A binder for this site on a RING-type domain-containing protein from Leotiomycetes has to satisfy several kinds of chemistry at once. The target's loops place cysteine, methionine and proline near acidic aspartates, while a helix presents arginine, serine and tyrosine. The problem is to cover the greasy parts without stranding polar groups away from water or a partner.

The target's sequence: MEFILRCNALKCRKELKDHAVVTTCSHVFCIECANQSQLSTSLRENRRTTCPACDMHLPNPDDVVVTNLNPSEDYKTSVLSGLNPSVIMECAGRALSFWAYQTTQEMFVPEV

The starting binder, a nanobody (VHH): EVQLVESGGGLVQAGGSLRLSCVASGISLKDSAVAWYRQPPGNERDWVATIKYERTTYADSVKGRFTVSRDNAKNTLYLQMNSLEPEDTATYYCWDSFYKIWGQGTLVTVSS

Backbone model:
Amino acid sequence: MEFILRCNALKCRKELKDHAVVTTCSHVFCIECANQSQLSTSLRENRRTTCPACDMHLPNPDDVVVTNLNPSEDYKTSVLSGLNPSVIMECAGRALSFWAYQTTQEMFVPEV
Amino acid sequence: EVQLVESGGGLVQAGGSLRLSCVASGISLKDSAVAWYRQPPGNERDWVATIKYERTTYADSVKGRFTVSRDNAKNTLYLQMNSLEPEDTATYYCWDSFYKIWGQGTLVTVSS
Repeated sequence: MEFILRCNALKCRKELKDHAVVTTCSHVFCIECANQSQLSTSLRENRRTTCPACDMHLPNPDDVVVTNLNPSEDYKTSVLSGLNPSVIMECAGRALSFWAYQTTQEMFVPEV
Repeated sequence: EVQLVESGGGLVQAGGSLRLSCVASGISLKDSAVAWYRQPPGNERDWVATIKYERTTYADSVKGRFTVSRDNAKNTLYLQMNSLEPEDTATYYCWDSFYKIWGQGTLVTVSS
């Protein structure tokens, strides 16, 4: 079973492999589309950056994050070590909600 | 049916306070980014505040005066507005990023 993540820009929709730009509104873009929309740039004038997929206002640096989609085994060990079970469960829950939304945006057929 | 309903608007004198509510039905607000926007008479709709989980962000013009919060048990978004100014006069809307829906709006008029 494989889940495919695609750029949420309607004219792009390419499969995302190594990195993606993720927004607070749970949208995702390839680096090229994010740059064209100035999501990853330091040029955030008057905090008026908006999400190209839904027009949500993204005023803060934390509203847009570049994410490595294939983290190394060492990296995964490093960031997960020391997390207590309640934090792990919350992180998993938030991750699953993100994928549920992304799947719905793609007119999803669930993997059962 | 899926909807967002704002309430709590009204006429208030400058320096006063109001608390707006946005009740969601047919959908859950728990995992989405939810926002308040406002549309001053004859102007574009402007972003006011966003909440996702425990993270809140505010437009510079309202920071320190407005507080957004959420009650997941009541599926309700709140906007506490203090130290109101005439330029805060607008129709206030809530918006949910997961479902991309707007409420009907509630009018706030701040008199000098």

Residues are numbered sequentially along each chain, not by an antibody scheme. All structures and outcomes here are computed rather than measured. Each mutant is made from the best design so far and compared with it.

## Y53F

Y53F, in the binder's CDR2 loop, is predicted to loosen its hold on the target. The tyrosine rests against target R94, whereas the mutant has no reliable docked position. Only a hydroxyl has gone, which suggests that it matters, though the contacts show no hydrogen bond to explain why. Y53 stays.

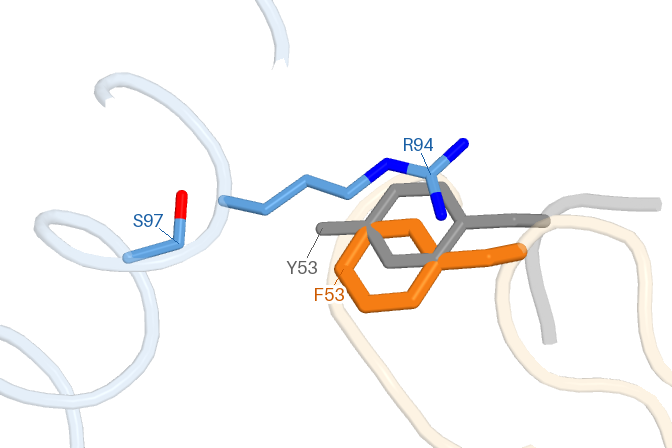
Y53F beside target R94 and S97, with the old side chain gray, the new one orange and target residues blue. Dashes in these pictures mark polar contacts in a single prediction; the description keeps to bonds found in a majority of the models.

## Y53L and T57A

The double mutant Y53L and T57A is probably a much weaker binder than the starting design. Leucine replaces the ring that lies against target R94, and alanine trims a threonine that just grazes target N60. The binding arrangement becomes uncertain, and the loss cannot be pinned on either mutation. Both are dropped.

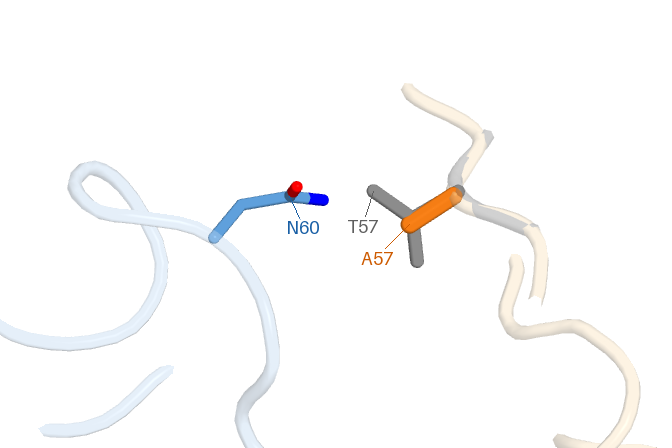
T57A near target N60, with the mutant laid onto the earlier design's pose.

## S97D

S97D, in CDR3, is predicted to be strongly unfavorable for binding. The binder's serine lightly touches target C25, M56 and Y101, and with aspartate no convincing complex emerges. A likely reason is the cost of stripping water from a charge among largely nonpolar neighbors. Serine stays.

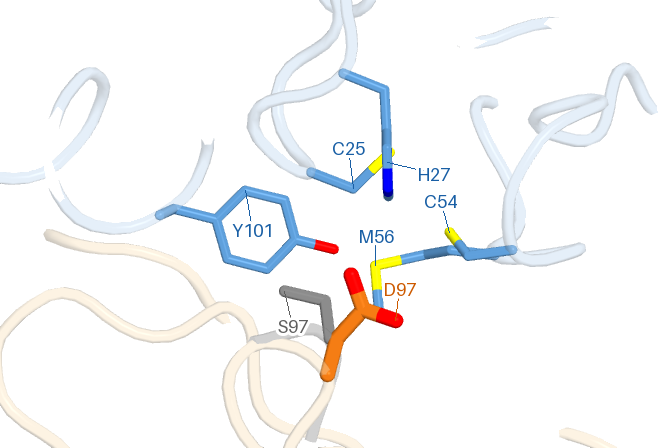
Binder mutation S97D among target C25, H27, C54, M56 and Y101.

## A33Y

A33Y, in CDR1, leaves the modelled grip far looser. Alanine's methyl group fits against target C25 and M56, while the tyrosine mutant cannot be placed with confidence. There is probably too little room for a ring, and alanine is retained.

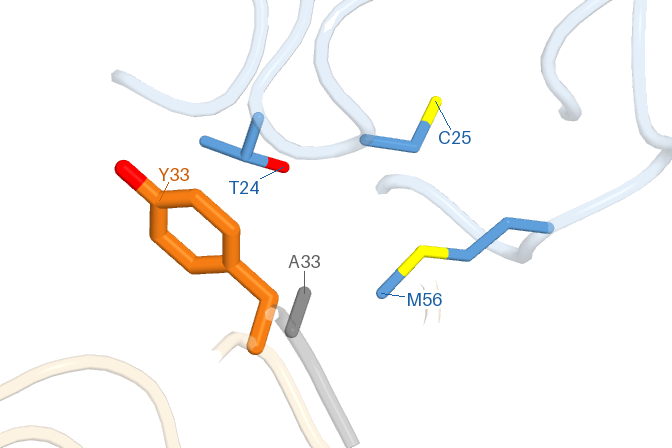
A33Y beside target T24, C25 and M56.

## R55Q

The R55Q mutant is expected to bind much more weakly than the starting design. This CDR2 arginine lies against target D62 and forms a salt bridge with target D63. Glutamine can hydrogen bond but has no charge to offer the acidic pair, which may be why the mutant finds no settled position. R55 stays.

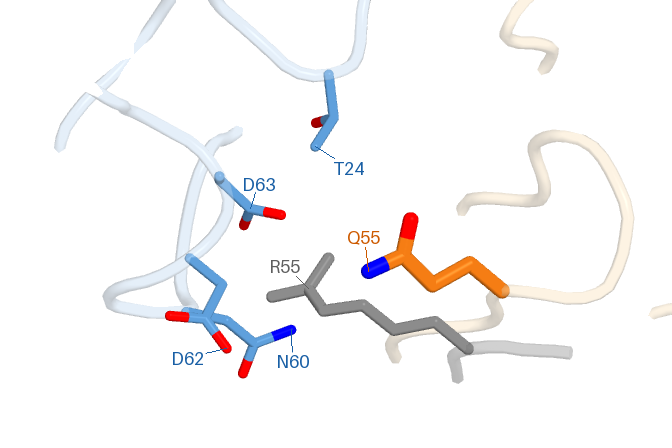
R55Q near target T24, N60, D62 and D63.

## K100R

K100R, in CDR3, is computed to be about neutral for binding. Like lysine, arginine leans on target C54. It adds a hydrogen bond to the backbone of target A53, and binder F98 picks up contact with target T104. The extra contacts bring no clear benefit, so the starting design is still the one to beat.

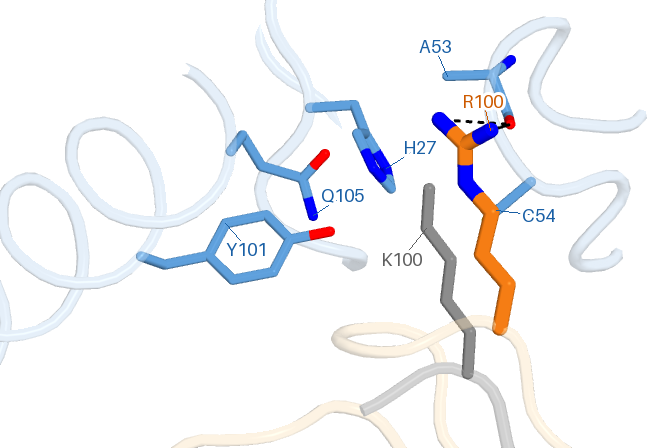
K100R with target H27, A53, C54, Y101 and Q105.

## F98R

F98R, in CDR3, tightens the binder's predicted hold. Phenylalanine sits against target S26 and Y101. Arginine preserves that packing and adds hydrogen bonds to target S26 and S97, while its backbone bonds to target Y101. It seems to suit this mixed surface because its long stem can pack while its tip engages hydroxyl groups. F98R is carried forward.

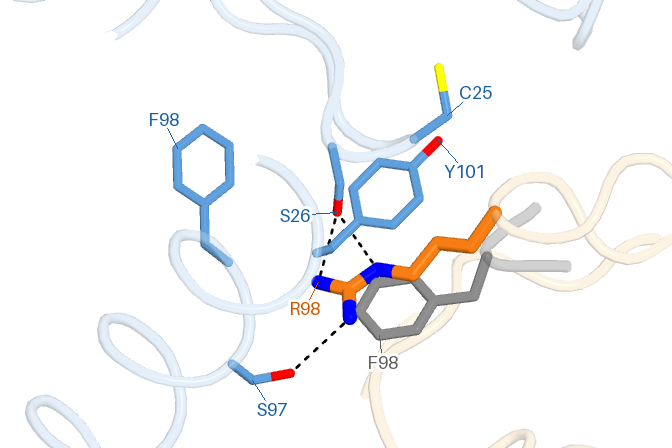
Binder mutation F98R among target C25, S26, S97, F98 and Y101.

## T57D

Against the F98R design, the T57D mutant is probably the weaker binder. Where threonine only brushes target N60, aspartate hydrogen bonds to it and meets target P59, but it also brings a negative charge close to target D63.

The neighbors shift too. Binder K52 gives up its bonds to target S26 and the T24 backbone for a bond to the T24 side chain and a salt bridge with D63. Packing against target M56 passes from binder A33 to A35. Charge repulsion, this rearrangement or both may outweigh the gains, and the mutation is dropped.

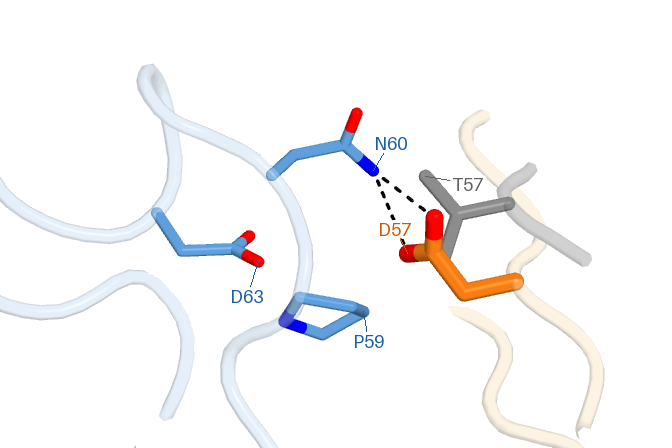
T57D next to target P59, N60 and D63.

## S28T

S28T, in CDR1, is predicted to be neutral for binding. Neither serine nor threonine makes lasting contact with the target, so the added methyl group presumably has nothing to act on. The F98R design continues unchanged.

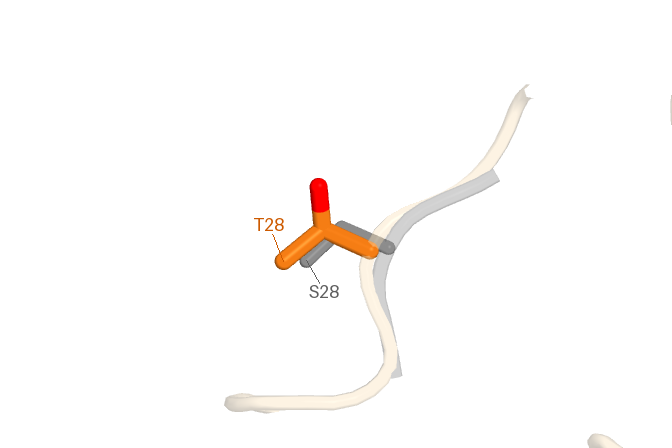
S28T, with no target residue close enough to draw.

## A35R

A35R greatly loosens the computed hold. The binder's alanine just reaches target M56, and with arginine there is no dependable picture of the complex. A long, charged side chain is probably hard to fit beside that methionine, so even a faint contact need not mean spare room. A35 stays.

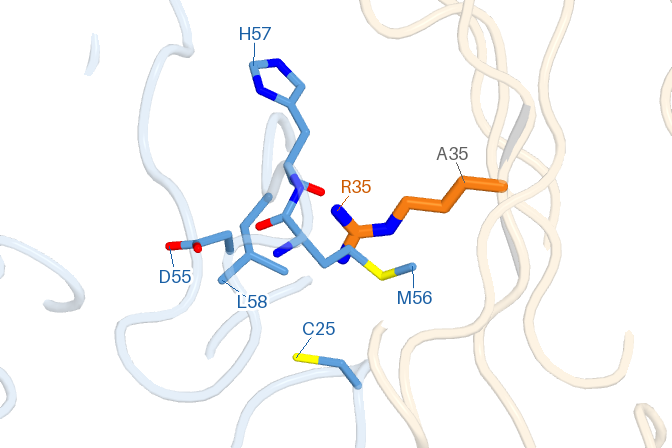
A35R laid onto the earlier design's pose, near target C25, D55, M56, H57 and L58.

## S97K

The S97K mutant is expected to be a far weaker binder than the best design so far. In that design, binder S97 nestles against target C25 and M56, but lysine leaves the docking unresolved. Aspartate also fares badly here, which points to a dislike of added bulk or of charge of either sign. Serine is kept.

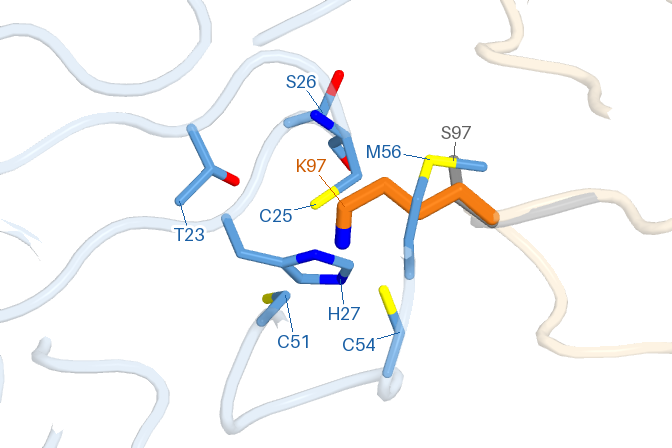
Binder mutation S97K laid onto the earlier design's pose, near target residues including C25, H27, C54 and M56.

## R55I

R55I is unfavorable for predicted binding. The salt bridge to target D63 disappears, isoleucine finds no stable contact of its own, and binder R98 loses its hydrogen bond to target S26. In return, binder E54 pairs with target R94 and binder T57 settles against target N60, apparently without making up the difference. As with glutamine, the missing positive charge is a plausible cause. R55 remains.

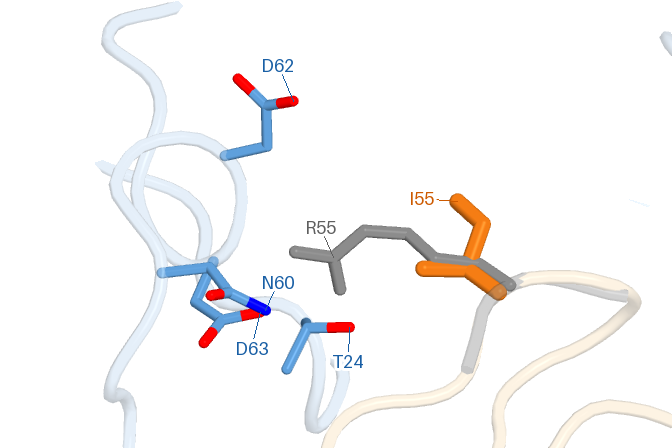
R55I near target T24, N60, D62 and D63.

## Y53Q

Y53Q leaves the predicted grip much looser. Glutamine is polar but lacks the flat ring that tyrosine presents to target R94, and the mutant has no well-defined bound position. Taken with the phenylalanine result, this suggests that both ring and hydroxyl are useful. Tyrosine stays.

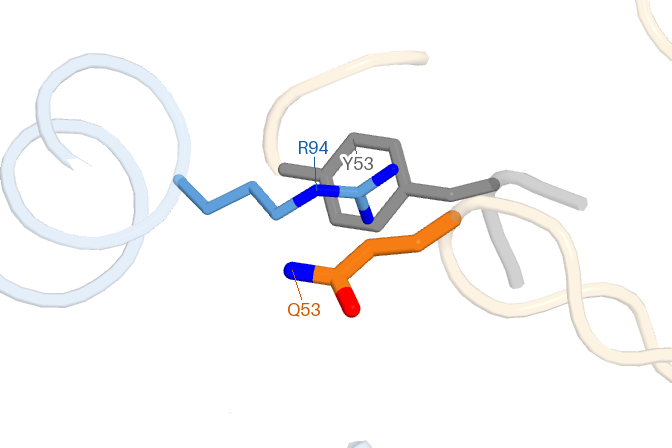
Y53Q beside target R94.

## T57S and Y99H

The mutant combining T57S and Y99H is probably a stronger binder than the best design so far. Serine turns threonine's glancing contact with target N60 into a hydrogen bond, without the charge that aspartate brings. At binder position 99, in CDR3, neither tyrosine nor histidine steadily touches the target. The new bond is a tempting explanation, but neither mutation is tested alone, so the credit belongs to the pair. Both join F98R.

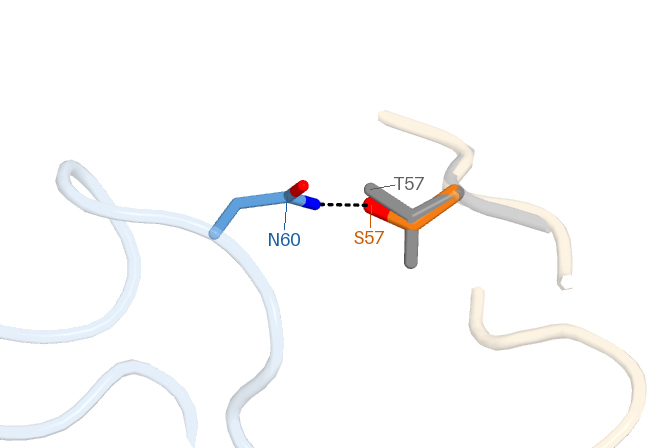
T57S beside target N60.

## D31G and S97R

Together, D31G and S97R are computed to be highly unfavorable for binding. Glycine removes the CDR1 side chain that touches and hydrogen bonds to the target's S97. Arginine replaces the binder's own S97, next to target C25 and M56, and no credible complex results. Crowding and buried charge would fit the S97K outcome, though losing D31 may also contribute. Neither mutation is kept.

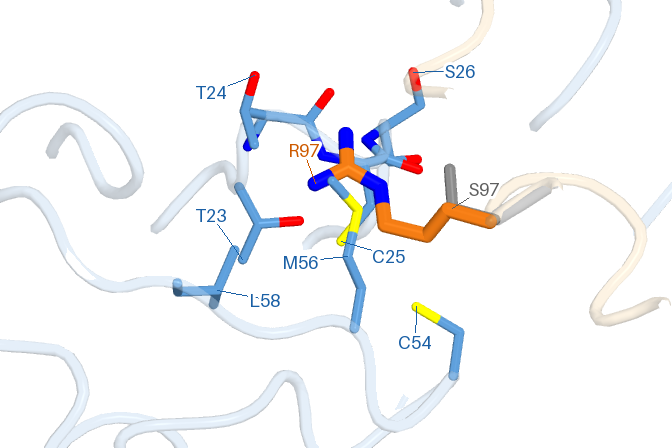
Binder mutation S97R laid onto the earlier design's pose, near target residues including T24, C25, C54 and M56.

## S97P

S97P leaves the modelled hold about as it was. Proline keeps the binder's contacts with target C25 and M56 and also reaches C54. Being compact and uncharged may be why it is tolerated, and the serine hydroxyl looks dispensable. With no clear gain, serine stays.

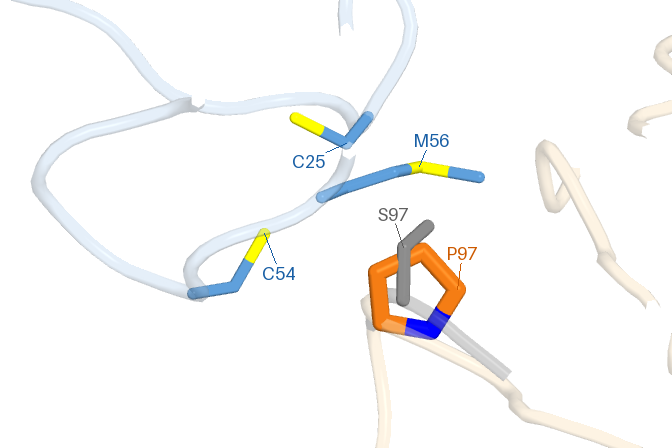
Binder mutation S97P against target C25, C54 and M56.

## W95F

The W95F mutant is predicted to bind more strongly than the best design so far. In that design, this CDR3 tryptophan rests on target C54, whereas phenylalanine lies against target M56. The smaller ring may fit better against the flexible, nonpolar methionine, although the swap of partners does not by itself explain the gain. W95F is kept.

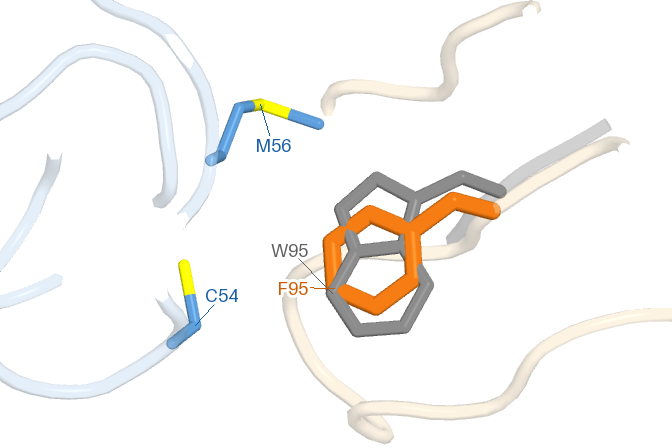
W95F with target C54 and M56.

## What this target wants

The best design overall carries T57S, W95F, F98R and Y99H. It is predicted to bind far better than the starting nanobody, and its interface is modelled with confidence.

Its sequence: EVQLVESGGGLVQAGGSLRLSCVASGISLKDSAVAWYRQPPGNERDWVATIKYERTSYADSVKGRFTVSRDNAKNTLYLQMNSLEPEDTATYYCFDSRHKIWGQGTLVTVSS

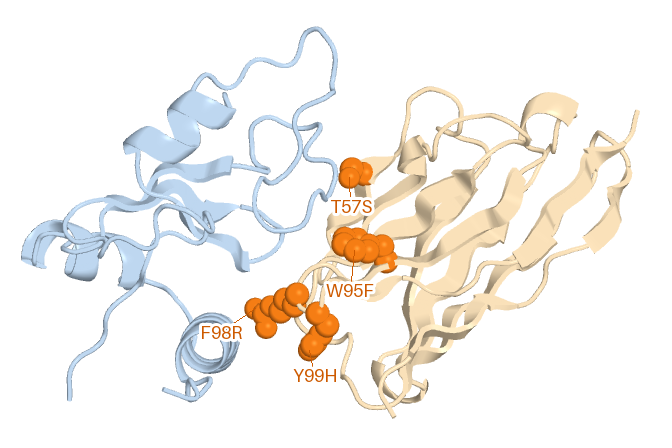
The final complex, with the target pale blue, the binder pale orange and side chains that differ from the start as orange spheres.

Around target C25, C54 and M56, the predictions favor uncharged side chains of the right size: phenylalanine over tryptophan at binder position 95, alanine at 33 and 35, and serine or proline at 97. Next to this patch, binder framework residue W47 covers target H57 and P59, and binder Y37 bonds to the H57 backbone, though neither is tested by mutation.

On the polar parts of the site, the predictions favor arginine at binder position 55 for target D62 and D63, arginine at 98 for target S26, S97 and Y101, and tyrosine at 53 for target R94. Lysine or arginine serves at binder position 100. Serine at 57 offers target N60 a neutral partner and is favored in combination with histidine at 99. The final model also retains hydrogen bonds from binder D31 to target S97, and from binder K52 to target S26 and the T24 backbone.

The binder changes to avoid, going by these predictions, are bulk at 33 or 35, charged side chains at 97, an acid at 57 near target D63, and giving up Y53 or the positive charge at 55.